Biochemist: What surface does this nanobody cover on its target, a bacterial BppU N-terminal domain-containing protein?

The target sequence is: MLKFTIKRGDTSPALRFALLPDSVSLAGAAVRFQMRARGGDTLIDRPADIQNLFEPAVVAHLWAQGDTETTGRYEAEFRVTYLDGSTETFPNLGFIEVFVTEDVPGLSG

The starting nanobody is: QLQLVESGGGLVQAGGSMRLSCAASRNIDNYAMGWHRQAPGKQRELVAKILVLRIYYADSVKGRFTISRDNTKNTVYLQMNSLKVEDTAVYYCAAFNYFSAERYWGQGTQVTVSS

Predicted structure:
């Protein structure tokens, strides 16, 4: 299972993710980032940043203010809509597990 | 920062079997892992790649080679059966971090298949 960790309240690092295999191309594609609480409702559904079109394709979710305010375990994926209208979800099996972890009290400023 | 160390290479007769191992210096859960090879005077080529749940093989090795991983031991394996002289090459372990998009290579291990 793929795991990403960020501290509560942080907006860095971005959730950058390579879309494999290397044959994936995002030319003319649209990409959305979707994240939900485990067993819950979708909390984030926004356009993803495309950082590299191919070999490998690389996308990112740039955390906005408020995105990481609630600690917990989340499931995230990138949904691609290709130029021909076909769709694909990455990772192709399972999810990116996102852990929003607690700050050390008094050090977050 | 990830270090990869291959082992298990050597000399083997055609038709024989050999198992390569690749030990990683840290946890490999977030990595796509693979084996590549380079014969003298030829370009390095993909042999096998193991993603989280998907495995890919070069056509030339399908049915003869099996890639596997044991994440609890931070190790990737290549079981090579029915070896042919054309399998002679230096075999390299590769790792690719899904989040950083960084690629890492081992030093290589020589596999020599004698007729």
């Amino acid at each position: 299972m793929l795991k990403f960790t960020i501290k509560r309240g942080d907006t860095s690092p971005a959730l950058r993710f390579a879309l494999l295999p290397d044959s994936v191309s995002l030319a003319g594609a649209a990409v959305r980032f979707q994240m939900r609480a485990r067993g819950g409702d979708t909390l984030i559904d926004r356009p993803a940043d495309i950082q590299n079109l191919f070999e490998p394709a690389v996308v990112a979710h740039l955390w906005a203010q408020g995105d990481t305010e609630t600690t917990g375990r989340y499931e995230a994926e990138f949904r691609v809509t290709y130029l021909d209208g076909s769709t694909e979800t990455f990772p192709n099996l399972g999810f990116i597990e996102v852990f929003v972890t607690e700050d050390v009290p008094g050090l977050s400023g | 920062q990830l270090q990869l160390v291959e082992s298990g290479g050597g000399l083997v007769q055609a038709g024989g079997s050999m198992r390569l191992s690749c030990a990683a210096s840290r946890n490999i859960d977030n990595y796509a892992m693979g084996w590549h090879r380079q014969a003298p005077g030829k370009q390095r080529e993909l042999v096998a790649k193991i993603l989280v749940l998907r495995i890919y093989y070069a056509d030339s090795v399908k049915g003869r080679f099996t890639i596997s991983r044991d994440n609890t031991k931070n190790t990737v394996y290549l079981q090579m059966n029915s070896l042919k002289v054309e399998d002679t090459a230096v075999y390299y372990c590769a790792a690719f971090n899904y989040f950083s998009a960084e690629r890492y290579w081992g030093q290589g291990t020589q596999v020599t298949v004698s007729s």

Structural biologist: It covers a patch of strands and neighbouring loops, including the target's N-terminus, where hydrophobic side chains lie among a few polar and charged ones. All structures and outcomes here are computed predictions, with no measurement behind them. Nanobody numbering runs sequentially along the chain.

Biochemist: What is your verdict on A101V for binding the target?

Structural biologist: Favourable; predicted binding goes up. Ala101, in the binder's CDR3, only grazes target Arg16 and Val58, whereas valine packs against both. Its two extra methyl groups probably bridge a gap to these strand residues. This variant becomes the current lead.

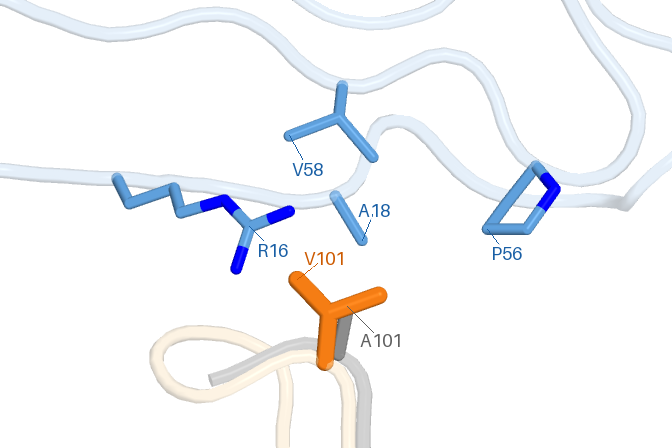
A101V is shown with the old side chain in gray, the new one in orange, and target Arg16, Ala18, Pro56 and Val58 in blue. Each close-up shows one of several predicted models, with close polar atoms joined by dashes; the text goes by what most predictions agree on, which may be fewer bonds.

Biochemist: Relative to the current lead, would L51I be expected to raise or lower binding?

Structural biologist: Raise it, most likely. In CDR2, Leu51 rests on target Leu20, and isoleucine reaches Pro21 as well, so branching nearer the backbone may suit this loop. The variant is carried forward despite losing three interactions: binder Val52 with target Leu2, binder Tyr56 with Pro21, and the hydrogen bond from binder Arg54 to target Asn92.

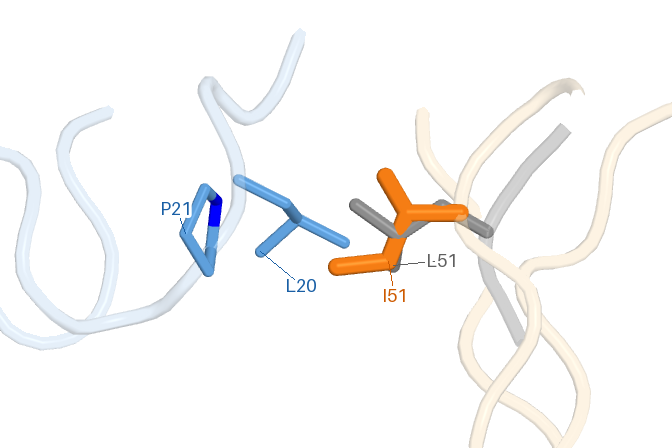
L51I is shown beside target Leu20 and Pro21.

Biochemist: If N30F goes into the binder, is the complex more or less stable?

Structural biologist: Far less stable, by prediction. Asn30 in CDR1 hydrogen-bonds to the backbone of target Lys3, which a phenyl ring cannot do. The variant has no reliable placement on the target, so blaming the missing bond or the added bulk is an inference. Asn30 stays.

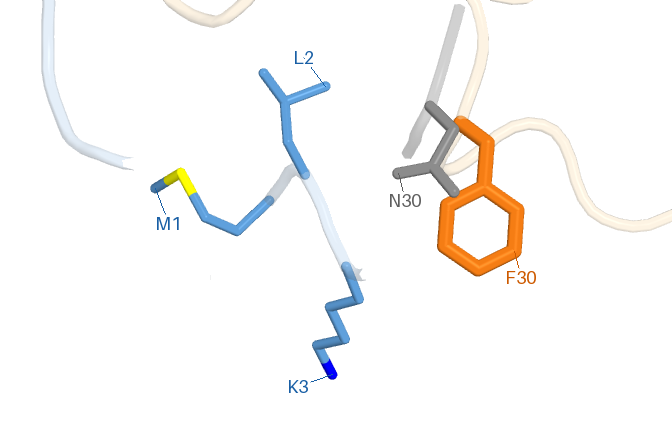
N30F is shown near target Met1, Leu2 and Lys3.

Biochemist: How does R54I/F99L compare with the current lead?

Structural biologist: It is predicted to underperform, and is dropped. In CDR2, Ile54 lies against target Asn92 as arginine does. In CDR3, Phe99 nestles among target Leu2, Lys3, Phe4, Leu15, Phe17 and Ile96, but leucine retains only Phe4. An underfilled hydrophobic pocket is a plausible cause, though neither mutation is isolated.

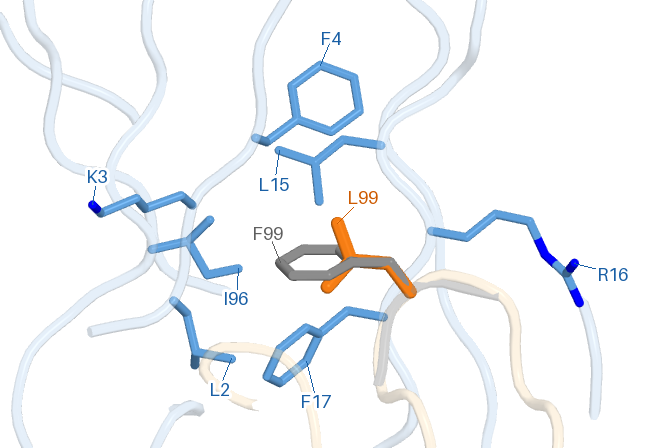
F99L is shown among target Leu2, Lys3, Phe4, Leu15, Phe17 and Ile96.

Biochemist: What verdict would you give V101A?

Structural biologist: Unfavourable; computed binding goes down. Returning to alanine trades packing against target Arg16 and Val58 for a glancing contact with Val58. That supports the idea that this CDR3 position benefits from extra nonpolar bulk, and Val101 remains.

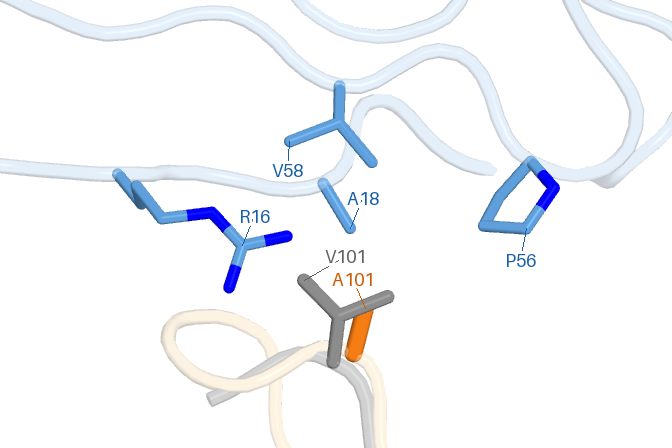
V101A is shown with target Arg16, Ala18, Pro56 and Val58.

Biochemist: Would you expect V52M/I55P to raise or lower binding?

Structural biologist: Raise it, according to the prediction. Both lie in CDR2. Val52 contacts target Pro91, while the longer, flexible methionine spans Pro91 and Leu2. Binder Tyr56 also regains target Pro21. Position 55 makes no consistent target contact before or after, but proline could shape the loop, so the credit belongs to the pair. Both enter the current lead.

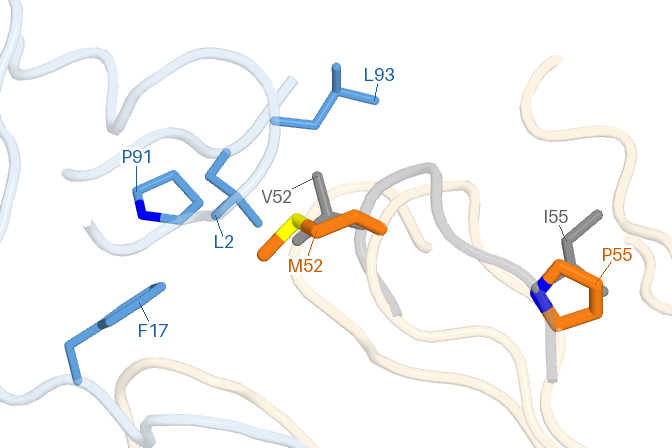
V52M/I55P is shown with target Leu2, Phe17, Pro91 and Leu93.

Biochemist: With Y98V/F99Q, would the complex be more or less stable?

Structural biologist: Much less stable, as modelled, with no convincing bound arrangement. In CDR3, Tyr98 packs against target Leu2, Phe17 and Leu20, and its backbone hydrogen-bonds to that of Ala18. Valine offers much less surface, while glutamine brings a polar amide to the site binder Phe99 fills. Either could be damaging, and neither is kept.

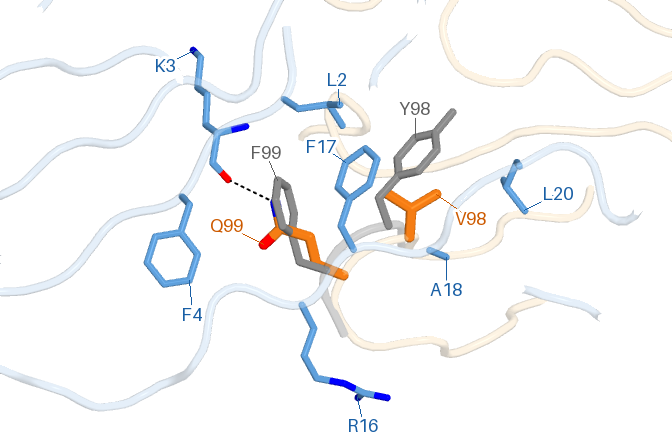
Y98V/F99Q is shown with target Leu2, Phe4, Phe17, Ala18 and Leu20.

Biochemist: How would you evaluate F96L against the current lead?

Structural biologist: It probably matches it in predicted binding. Phe96 in CDR3 covers target Ala18 and Leu20; leucine holds only Leu20, while binder Ser100 gains a backbone hydrogen bond to target Arg16. A smaller hydrophobic residue seems adequate, but brings no advantage, so Phe96 stays.

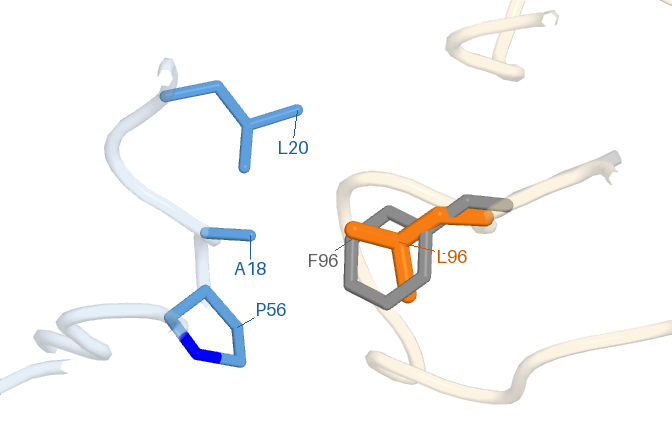
F96L is shown beside target Ala18, Leu20 and Pro56.

Biochemist: What is the verdict on I51L/M52V?

Structural biologist: Unfavourable; modelled binding falls. With these CDR2 reversions, Leu51 keeps target Leu20 but loses Pro21, and Val52 keeps target Leu2 but loses Pro91. Binder Leu53 also leaves target Leu93, although binder Val101 picks up target Arg16. Pro55 is still in the binder, so it apparently cannot sustain the gains alone. The current lead stands.

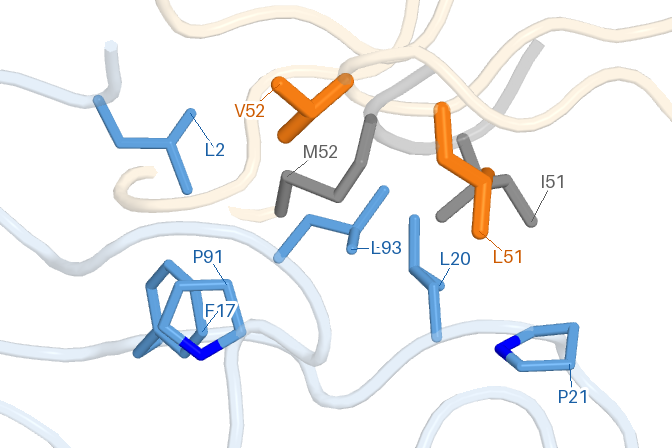
I51L/M52V is shown with target Leu2, Leu20, Pro21, Pro91 and Leu93.

Biochemist: Should R54G/F99K raise or lower binding?

Structural biologist: Lower it sharply, the prediction says, and no dependable complex emerges. Binder Arg54 only brushes target Asn92 at this point, but glycine could loosen CDR2. Lysine at 99 would put a charge among the hydrophobic target residues that surround the phenyl ring, which is probably costly. The effects cannot be separated, and both mutations are discarded.

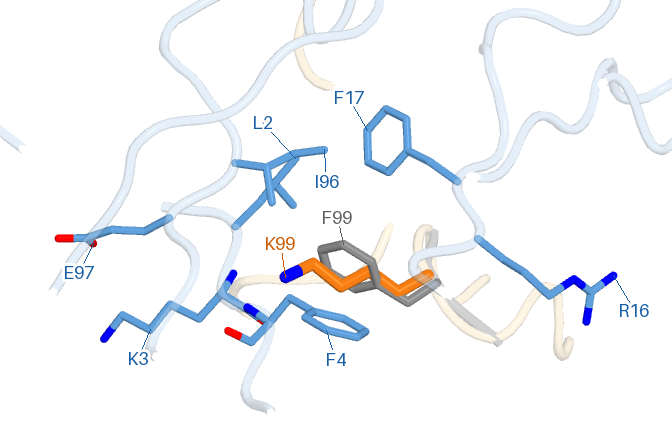
F99K is laid onto the earlier design's pose, near target Leu2, Phe4, Phe17, Ile96 and Glu97.

Biochemist: Does K49T/Y56E make the complex more or less stable?

Structural biologist: About equally stable, as computed. In CDR2, Lys49 begins with a salt bridge to target Asp22 but hardly reaches it in the current lead, and Tyr56 leans on target Pro21. Neither replacement holds a target contact. Binder Phe96 gains target Pro56 and binder Val101 gains Arg16, which may compensate, or the lost contacts may matter little. The variant is not carried forward.

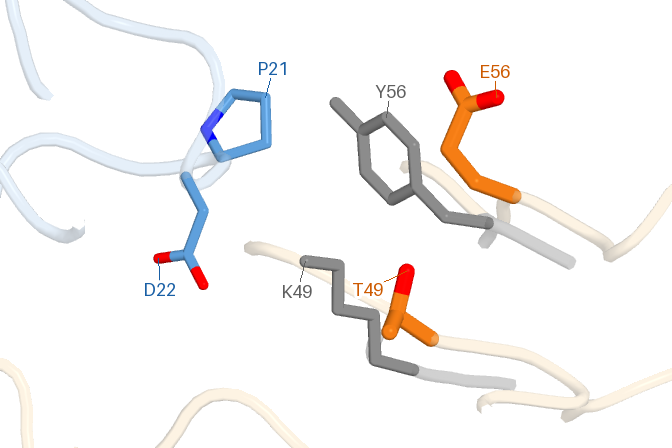
K49T/Y56E is shown near target Pro21 and Asp22.

Biochemist: How does F96G measure up to the current lead?

Structural biologist: It is expected to underperform badly. Without a side chain, this CDR3 position loses target Ala18 and Leu20, and binder Tyr56 comes off Pro21. A new salt bridge between binder Arg103 and target Asp22 does not rescue it. Since leucine is tolerated, the likely need is hydrophobic bulk, though glycine's flexibility may also hurt. Phe96 is retained.

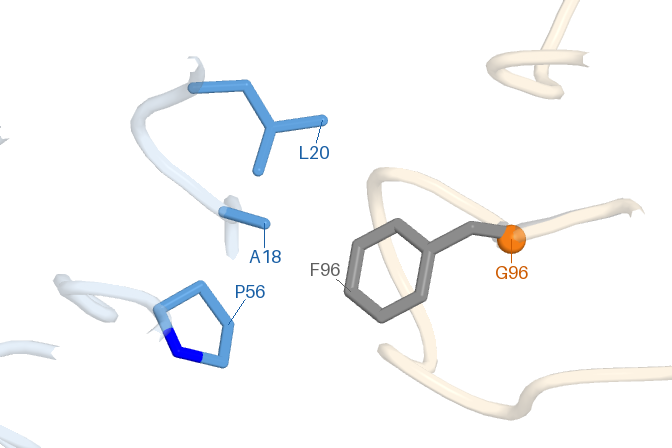
F96G is shown beside target Ala18, Leu20 and Pro56.

Biochemist: Your verdict on A32F/Y98I?

Structural biologist: Strongly unfavourable; predicted binding drops, and the binder's placement becomes uncertain. Ala32 in CDR1 just skims target Leu20, so phenylalanine might crowd that spot. Isoleucine at 98 stays hydrophobic but lacks the flat ring that meets target Leu2, Phe17 and Leu20. Either could be responsible, and the current lead is unchanged.

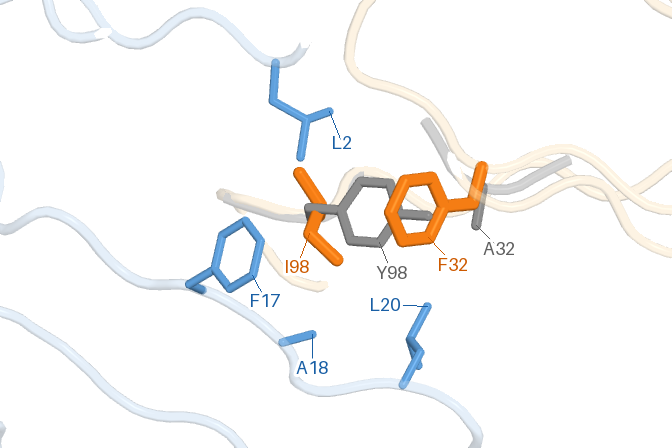
A32F/Y98I is shown with target Leu2, Phe17, Ala18 and Leu20.

Biochemist: Would F99Y be expected to raise or lower binding?

Structural biologist: Lower it, most likely, and by a lot. Tyrosine loses target Leu2 but keeps the rest of the pocket and hydrogen-bonds to the backbone of target Lys3. Binder Asn30 and Val101 even gain packing against target Leu2 and Arg16, respectively. The contacts do not explain so large a drop; perhaps burying the hydroxyl costs more than its bond repays. Phe99 stays.

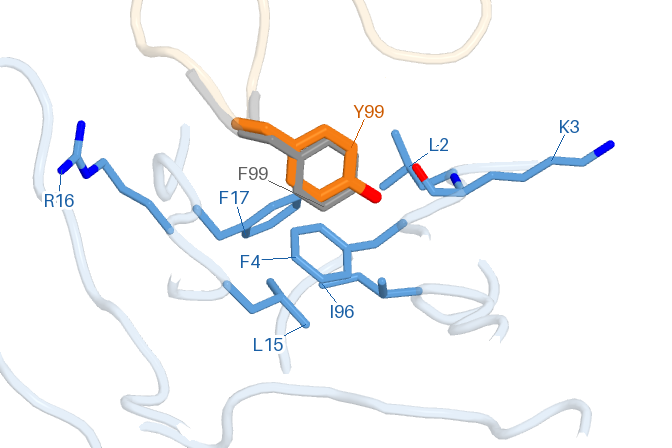
F99Y is shown among target Leu2, Lys3, Phe4, Leu15, Phe17 and Ile96.

Biochemist: If F99W goes in, is the complex more or less stable?

Structural biologist: Far less stable in the prediction, which yields no trustworthy pose to inspect. Tryptophan is aromatic too, but its double ring may be too large for the space phenylalanine occupies between target Phe4, Leu15, Phe17 and Ile96. The variant is set aside.

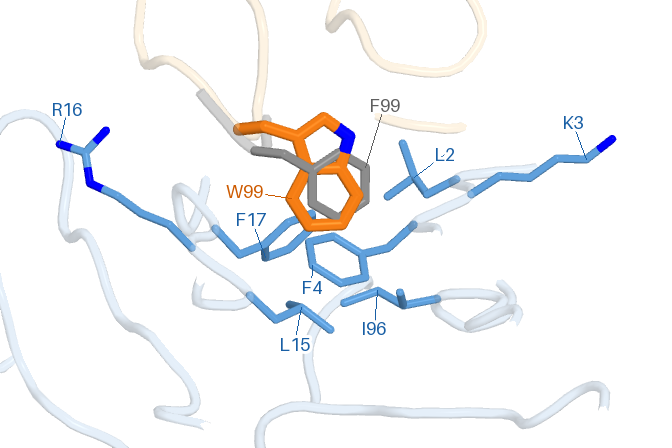
F99W is shown among target Leu2, Lys3, Phe4, Leu15, Phe17 and Ile96.

Biochemist: How do you rate I51V/Y56E against the current lead?

Structural biologist: It probably underperforms in modelled binding, and is not kept. Both CDR2 positions draw back from target Pro21: the shorter Val51 touches only Leu20, and Glu56 makes faint contact where tyrosine packs. Binder Val101 gains target Arg16. Y56E is tolerated alongside K49T, which casts suspicion on I51V without isolating it.

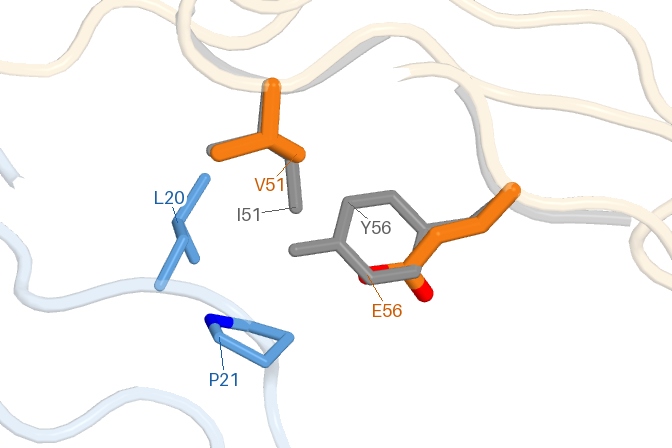
I51V/Y56E is shown beside target Leu20 and Pro21.

Biochemist: What verdict does S100T get?

Structural biologist: Neutral; predicted binding is flat. Serine and threonine at this CDR3 position both make only slight contact with target Arg16, so the extra methyl seems to add little. Binder Tyr56 loses target Pro21 without evident cost. Ser100 remains.

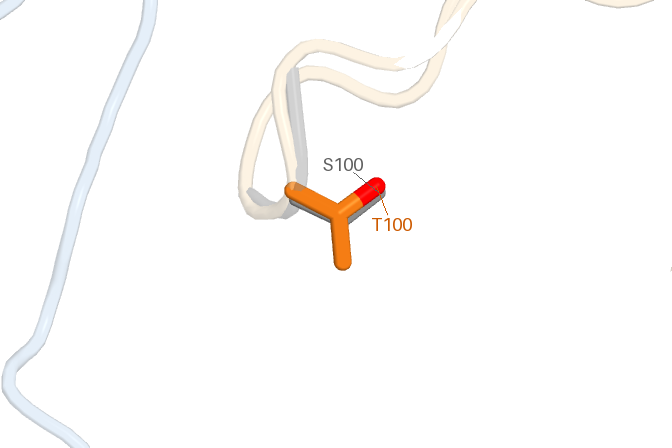
S100T is shown with no target residue close enough to be drawn.

Biochemist: Which design is best overall?

Structural biologist: The one carrying A101V/L51I/V52M/I55P. It is predicted to bind far better than the starting nanobody, and its interface is modelled with confidence.

Its sequence is: QLQLVESGGGLVQAGGSMRLSCAASRNIDNYAMGWHRQAPGKQRELVAKIIMLRPYYADSVKGRFTISRDNTKNTVYLQMNSLKVEDTAVYYCAAFNYFSVERYWGQGTQVTVSS

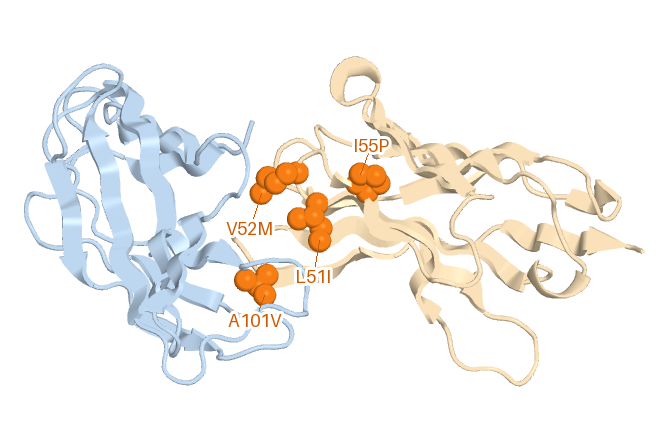
The whole complex is shown with the target pale blue, the binder pale orange, and the side chains changed by A101V/L51I/V52M/I55P as orange spheres.

Biochemist: So what does this target want from a binder?

Structural biologist: The predictions favour closely fitted hydrophobic packing centred on CDR3. Binder position 99 does best with phenylalanine, in the pocket around target Phe4 and Phe17. Position 96 takes phenylalanine or leucine over target Leu20, and position 101 prefers valine to alanine beside target Val58. Binder Tyr98 looks worth keeping, though it is only ever changed in pairs.

In CDR2, they favour Ile51 against target Leu20 and Pro21, and Met52, accompanied by Pro55, against target Leu2 and Pro91. Binder Leu53 meets target Leu93 but is untested. In CDR1, they favour the small, polar Asn30 bonding to the target backbone. Binder positions 49, 56 and 100 appear more forgiving.

They argue against a bulky ring at binder position 30, glycine at 96, and a larger or more polar side chain at 99, where even tyrosine and tryptophan are poor substitutes.